User: The target is a bacterial NAD(P)-dependent oxidoreductase.

Target sequence: MIGAANEAGVSRLVWLSSFGVGETFDWSSAAQKTIYRTLLRSIYADKEIADDRIRSSGLDWTVVYPTRLTHGPAKGTYSTGDRLPMKGNPTISRADVAAFMHQAAHGSEWIHRSPVITD

Starting minibinder: QPLSRREREIEEIKRKLREFYAEHGEPFDDRDFDPVAYVIVVPKGPDPEGSVSYPFPFFFDNPDSPGFEERSEERFDEFMAEAFAEAKRLRQQ

Predicted structure:
């Protein structure tokens, strides 16, 4: 991975994963755990492998963990952090996630970090 | 047209999510479930307009099957190679 990235002139990578994948599963609410462990199990197993390969890449990576994605305008009021408390099954619009990922990609604050993002 | 295996898995997950959210009194929009990978790749340079956002369909294999990890890794590596190749083309324009 790092060799191909270097040939392409790339060092910065922002990967969109999902809250509930890997370590973040332990932080999820009971309602979220039910969805993740049953309905989304195979997708999440695949994402966990991808997340691990991103983190081991040697690149300036960020792995983003959004809660349930929805449609709607960017509000700019979302919360971000290495860990956020969960109650129920909170949501985040795709527009807000896109705005955050762009900001993260063009700054250094989130390099080698894995932000959770939610409204 | 008959649905592919992947399309059938997606529709089954949507059906189950709809049932789950209905039982819990929560809204569900079928469009909200879109199991694809997204990545932003930012080339080095003074004006990195070459961001790549690739919708790559996720693998619906059985995670308990032999070789699942290797197949998942291979698919991810192919996806990333494609993303880097596109970023390289954009830099050379």

Reply: All structures and binding effects discussed here are predicted by computation, not measured in a laboratory.

User: What does the first trial, R31Y/F59Y, do to the starting design?

Reply: Predicted binding is about the same, so the starting design remains the incumbent. Both swaps sit in binder loops. Arg31 only grazes the target's His71 and Arg94, whereas Tyr31 rests against His71 and makes backbone hydrogen bonds to both. Next door, the binder's Asp32 trades its hydrogen bond to His71 for a salt bridge with target Arg68. Position 59 stays marginal to the interface.

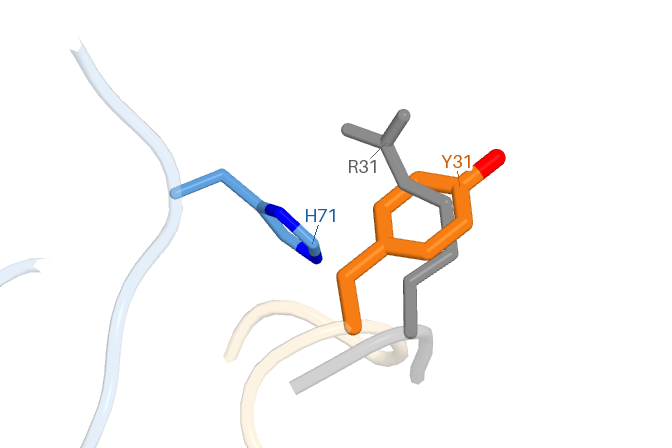
R31Y beside target His71, with the old side chain gray, the new one orange and the target residue blue. The close-ups each come from a single predicted structure, whose polar contacts are dashed; the discussion ignores those that don't recur across predictions.

User: What about F33Q/F58Y?

Reply: Computed binding goes down. The binder's loop residue Phe33 lies against the target's Leu40 and Ile43, and polar Gln33 gives up that hydrophobic patch. Tyr58, also in a loop, keeps the phenylalanine's contacts with target Ile43 and Lys47 but loses Trp15 and Asp46. Reduced nonpolar packing is a plausible cause, though either swap could be responsible.

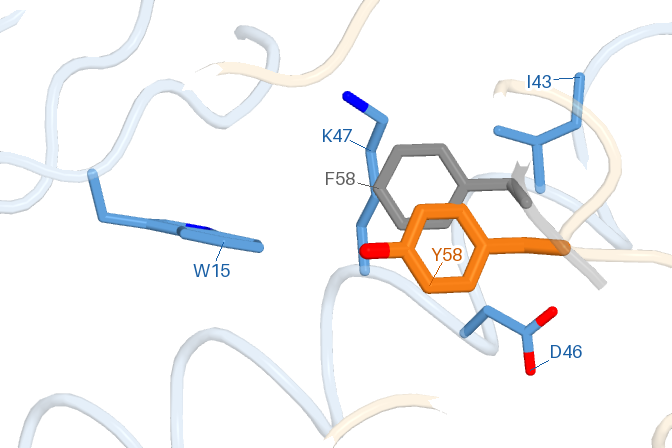
F58Y with target Trp15, Ile43, Asp46 and Lys47.

User: How does K44V/F59K fare?

Reply: The predicted effect is negative. In its loop, Val44 retains the backbone hydrogen bond to target Gly9 but lacks the lysine's contact with Ser11. Lys59 gains a backbone hydrogen bond to target Asp46, while the binder's Glu73 loses its salt bridge with target Arg53. The trial cannot separate the two swaps.

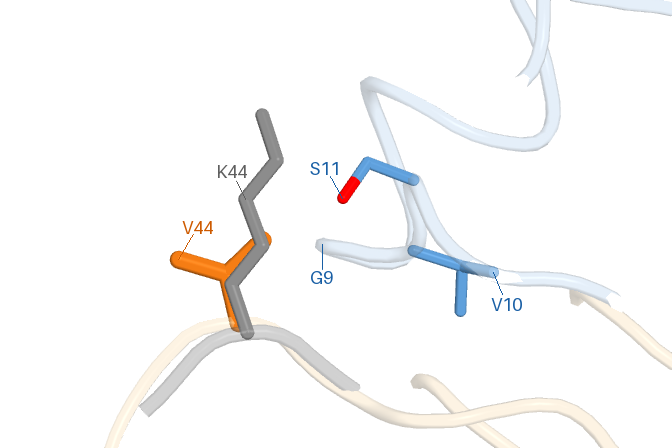
K44V with target Gly9, Val10 and Ser11.

User: And E69D, in the second helix?

Reply: Predicted binding is far weaker. Glu69 leans on the target's Ile49, while Asp69 makes no lasting contact. The binder's Phe60 also leaves target Ile43, and its Pro63 leaves target Ser42 and Ala45. Since the charge is unchanged, glutamate's extra methylene probably matters, reaching Ile49 and perhaps helping to seat the preceding loop.

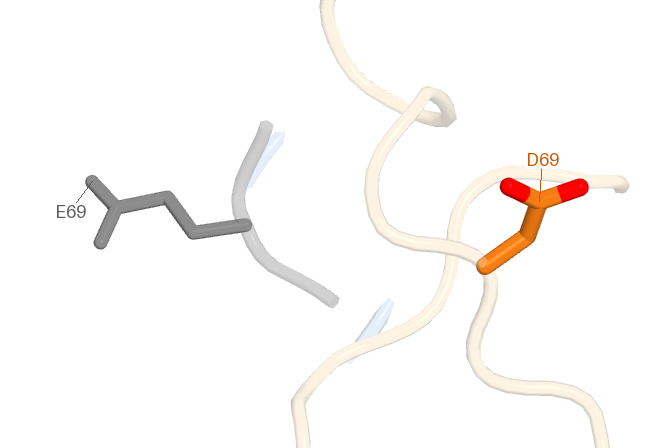
E69D, with the old binder laid onto the new pose.

User: What happens with D32R?

Reply: Computed binding drops. Asp32 ties its loop to the target by touching Thr70, hydrogen bonding to His71, and making both a backbone hydrogen bond and a salt bridge with Arg94. Arg32 holds none of these. A long, positive side chain likely suits this spot poorly, with the target's Arg94 so close.

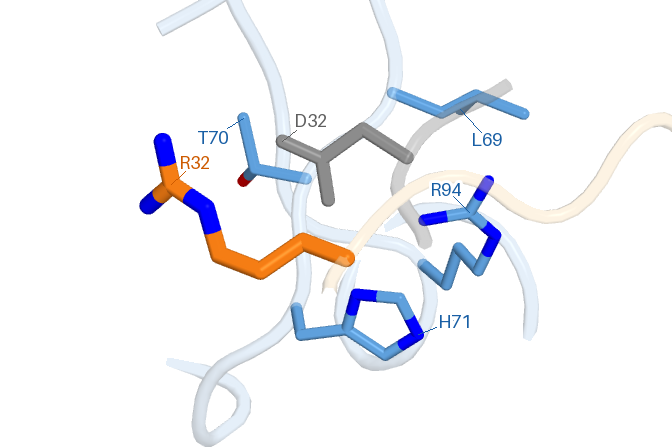
D32R with target Leu69, Thr70, His71 and Arg94.

User: What comes of Y38V/F58I?

Reply: This pair has a negative predicted effect. Tyr38 belongs to the binder's first strand, which pairs with a target strand, and it meets target Leu16 through both packing and a backbone hydrogen bond. Val38 loses both and touches target Trp15 instead. Ile58 keeps only target Ile43 among the phenylalanine's partners.

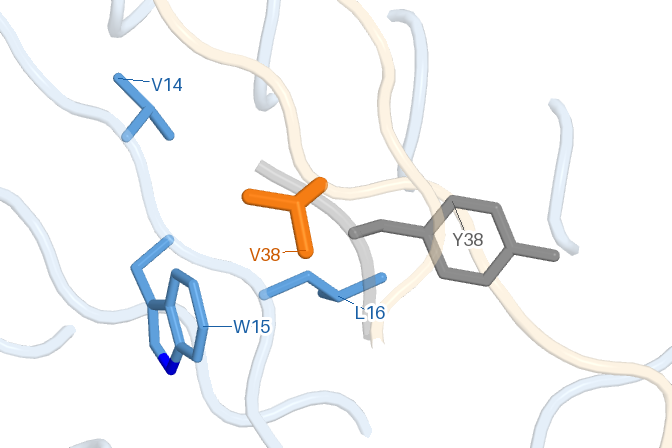
Y38V with target Val14, Trp15 and Leu16.

User: And F58I by itself?

Reply: Predicted binding is essentially unchanged, and the starting design is still the incumbent. Ile58 loses the target's Trp15 but keeps Ile43, Asp46 and Lys47, so the aromatic ring seems dispensable. That points to Y38V, alone or in combination, as the source of the previous trial's loss.

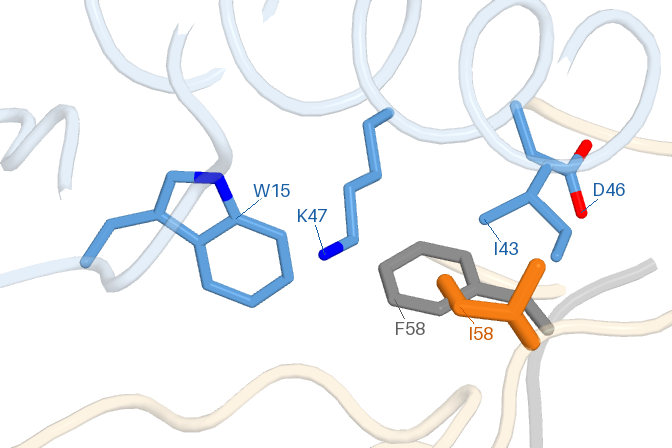
F58I with target Trp15, Ile43, Asp46 and Lys47.

User: What does P27V/Y38F do?

Reply: It weakens predicted binding. The loop residue Pro27 makes a backbone hydrogen bond to target Arg68 that Val27 lacks, and Phe38 only skims the target strand, no longer bonded to its Leu16. The whole binder shifts, its first helix losing the target's Thr34 and Leu39 and meeting Ala98 and His102. Proline's rigidity or tyrosine's hydroxyl may help hold the original placement.

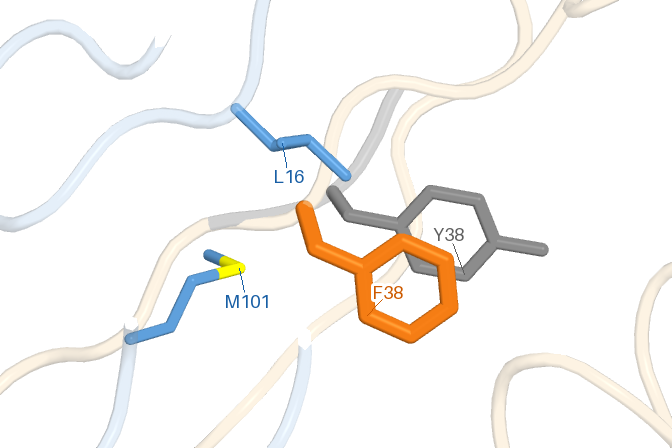
Y38F with target Leu16 and Met101.

User: How about F59E?

Reply: Computed binding goes up, and this design becomes the incumbent. Like the phenylalanine, Glu59 only brushes the target's Ser42 and Asp46. Elsewhere, the binder's Pro35 gains contact with target Ile43, and its Arg75 loses a salt bridge with Asp46. These contacts do not explain the gain. Glutamate may suit the loop itself, as the earlier pairs containing tyrosine or lysine here bring no benefit.

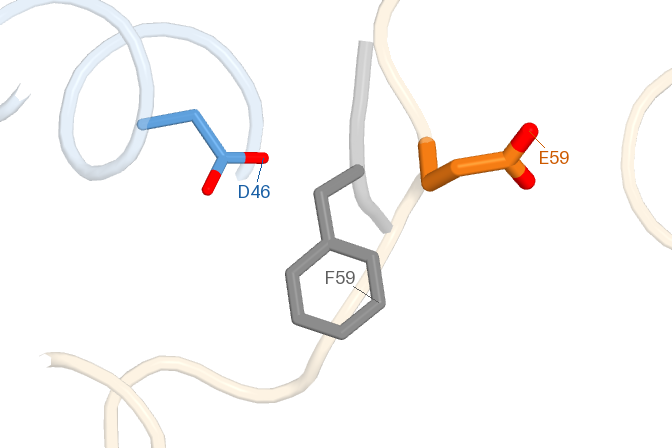
F59E with target Asp46.

User: What is the result of H24Q/G50A?

Reply: Predicted binding is stronger, so both swaps join F59E in the incumbent. His24, in the first helix, has no stable target contact, while Gln24 just reaches the target's Ala31 and Asn89. Nearby, the binder's Leu17, Phe20 and Tyr21 gain packing against target Ile35, Ala31 and Asn89, respectively. Some polar links go, including the salt bridges from binder Glu26 to target Arg68 and from binder Asp32 to target Arg94.

Position 50, in the second strand, has no steady partner on the target either way, though alanine may stiffen the backbone. Closer helix packing could account for the gain, but neither swap can be credited alone.

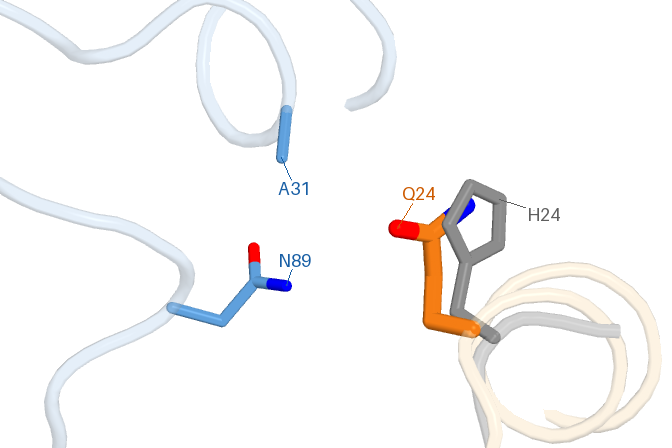
H24Q with target Ala31 and Asn89.

User: Where does P27I/P57S lead?

Reply: The predicted effect is strongly negative. Ile27 loses the backbone hydrogen bond to target Arg68, and Ser57 loses the proline's contact with target Ile43. The binder's first helix again leaves target Leu39 and meets His102. Proline restricts backbone motion, so replacing both may loosen the loops that position this helix.

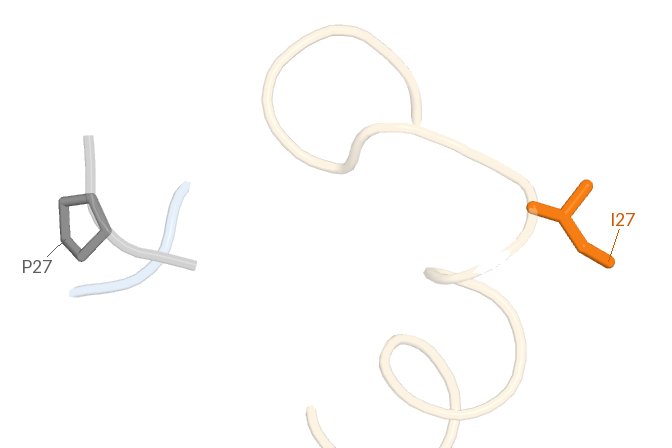
P27I, with the old binder superimposed on the new pose.

User: What about A87F?

Reply: Computed binding holds level, and the swap is not kept. Late in the second helix, Ala87 hardly reaches the target's Val10, while Phe87 settles against it. Meanwhile the binder's Phe76 loses target Met1. An added hydrophobic contact does not necessarily improve the interface as a whole.

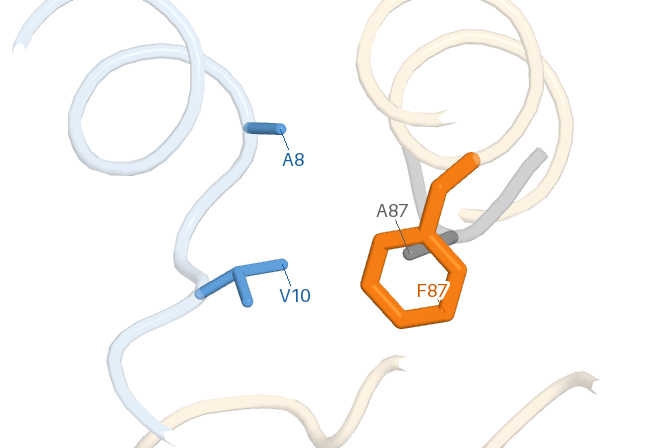
A87F with target Ala8 and Val10.

User: And F76L, in the same helix?

Reply: Predicted binding is weaker. Leu76 touches the same target residues as Phe76: Met1, Trp15, Ala50, Arg53 and Ile54. Only a contact between binder Glu73 and target Ile49 disappears, so the contacts say little about why. The smaller leucine probably fills this largely hydrophobic pocket less completely than the ring.

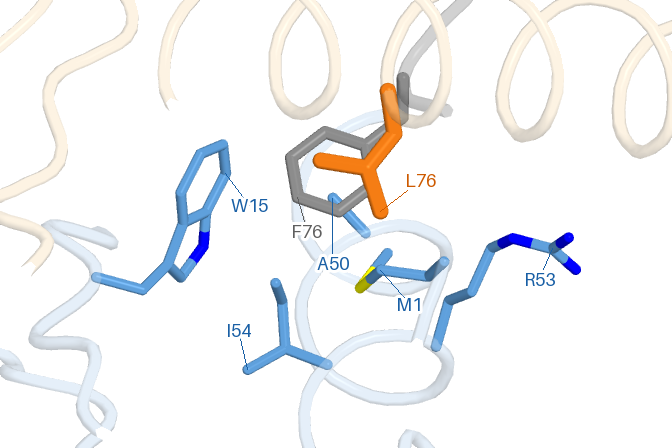
F76L with target Met1, Trp15, Ala50, Arg53 and Ile54.

User: How does D32F turn out?

Reply: Computed binding falls sharply. In the incumbent, Asp32 touches the target's Thr70 and hydrogen bonds with His71 and Arg94. Phe32 merely lies against His71. With arginine also unfavorable, this position appears to need a small hydrogen bond acceptor, even when the salt bridge to Arg94 is absent.

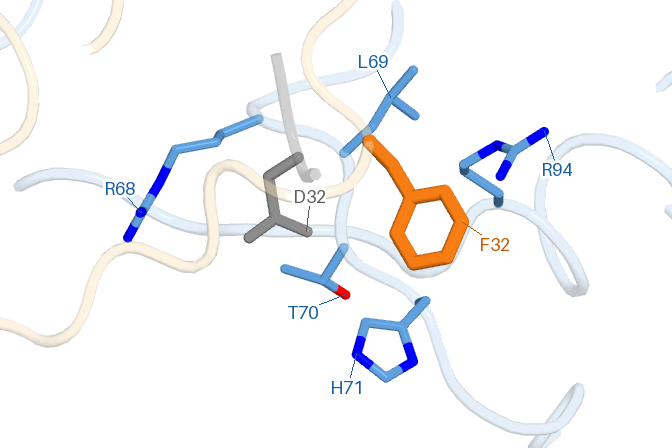
D32F with target Arg68, Leu69, Thr70, His71 and Arg94.

User: What does D61A/P63L give?

Reply: Much weaker predicted binding. In the loop before the second helix, Ala61 still touches target Ser42 but lacks the aspartate's backbone hydrogen bond to it. Leu63 leaves the proline's place on target Ser42 and Ala45 for Arg41, which loses its salt bridge with the binder's Asp64. New contacts form elsewhere, but the pair seems to disturb a loop shape that fits this target helix.

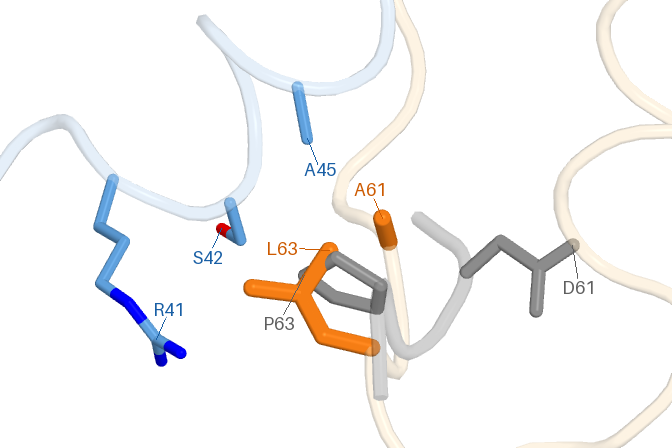
P63L and D61A with target Arg41, Ser42 and Ala45.

User: What happens with P57Y?

Reply: The predicted effect is neutral, and the incumbent stays. Tyr57 gives up the proline's contact with target Ile43, while the binder's Ile40 and Pro48 gain contacts with target Ala105 and His106, respectively. Proline thus seems inessential here. That casts suspicion on P27I in the earlier pair, although serine need not behave like tyrosine.

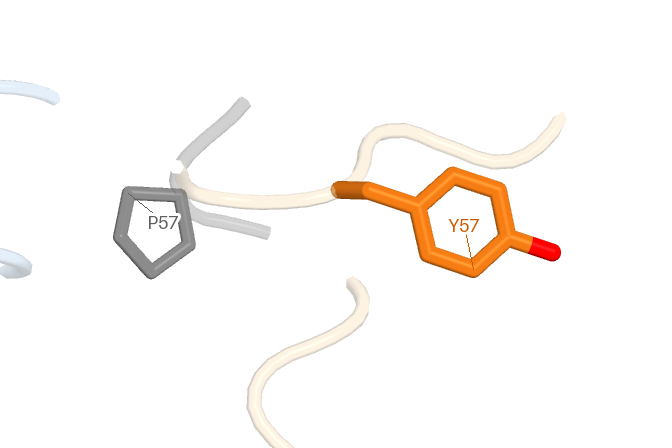
P57Y, with the old binder overlaid on the new pose.

User: And Y38L?

Reply: Computed binding goes down. Leu38 preserves the backbone hydrogen bond to target Leu16 and the packing against Leu16 and Met101, so the contacts offer no explanation. Tyrosine may simply fit this surface more closely. The designs with valine or phenylalanine here also lose ground, though each carries a second swap.

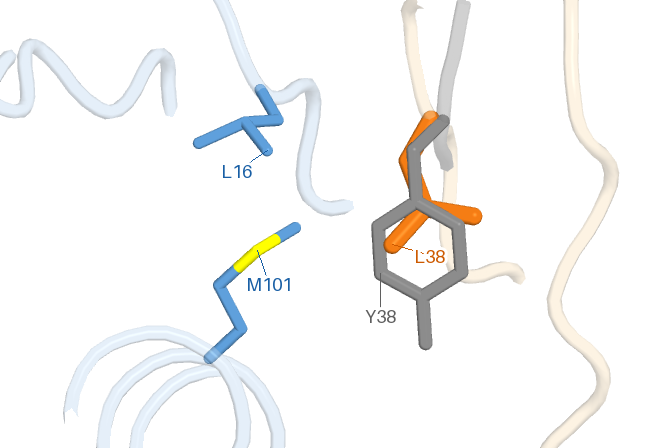
Y38L with target Leu16 and Met101.

User: Which design is best overall?

Reply: The incumbent carrying H24Q/G50A/F59E. Its predicted binding is far stronger than the starting design's, and its interface is modelled with confidence.

Final sequence: QPLSRREREIEEIKRKLREFYAEQGEPFDDRDFDPVAYVIVVPKGPDPEASVSYPFPFEFDNPDSPGFEERSEERFDEFMAEAFAEAKRLRQQ

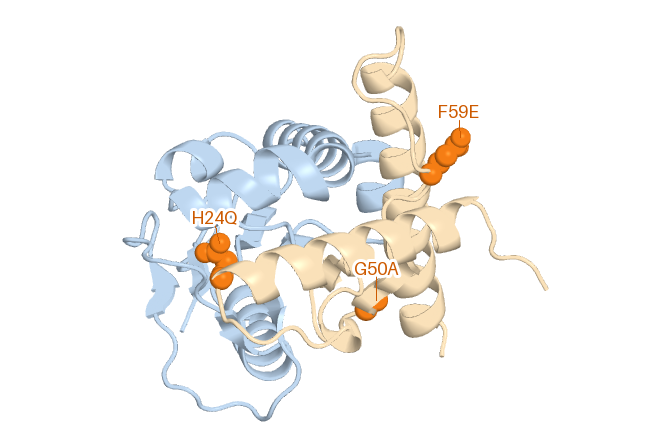
The final complex, with the target pale blue, the binder pale orange and the side chains that differ from the start as orange spheres.

User: What does this target want from a binder?

Reply: The predictions favor a binder strand whose Tyr38, Ile40 and Val42 pair with the backbone of the target's Leu16, Val14 and Arg12, with tyrosine preferred at 38. Beside it, the second helix supplies large hydrophobic side chains: Phe76 for the pocket around target Trp15 and Ile54, supported by Phe79, Met80 and Phe84, which no trial varies. That helix also needs glutamate's reach at 69 to meet target Ile49. The first helix covers target Ile35 and Leu39 with residues including Leu17 and Phe20.

In the binder's loops, the predictions favor Asp32 for hydrogen bonding to target His71 and Arg94, Asp61 and Pro63 together against target Ser42, and probably Pro27 by target Arg68. The computed gains come from positions with little direct contact, namely Glu59 and the pairing of Gln24 with Ala50. Isoleucine at 58, tyrosine at 57 and phenylalanine at 87 are tolerated without benefit. The changes to avoid are a bulky or positive residue at 32, a smaller side chain at 38, 69 or 76, and replacing the loop pairs at 27 and 57 or at 61 and 63.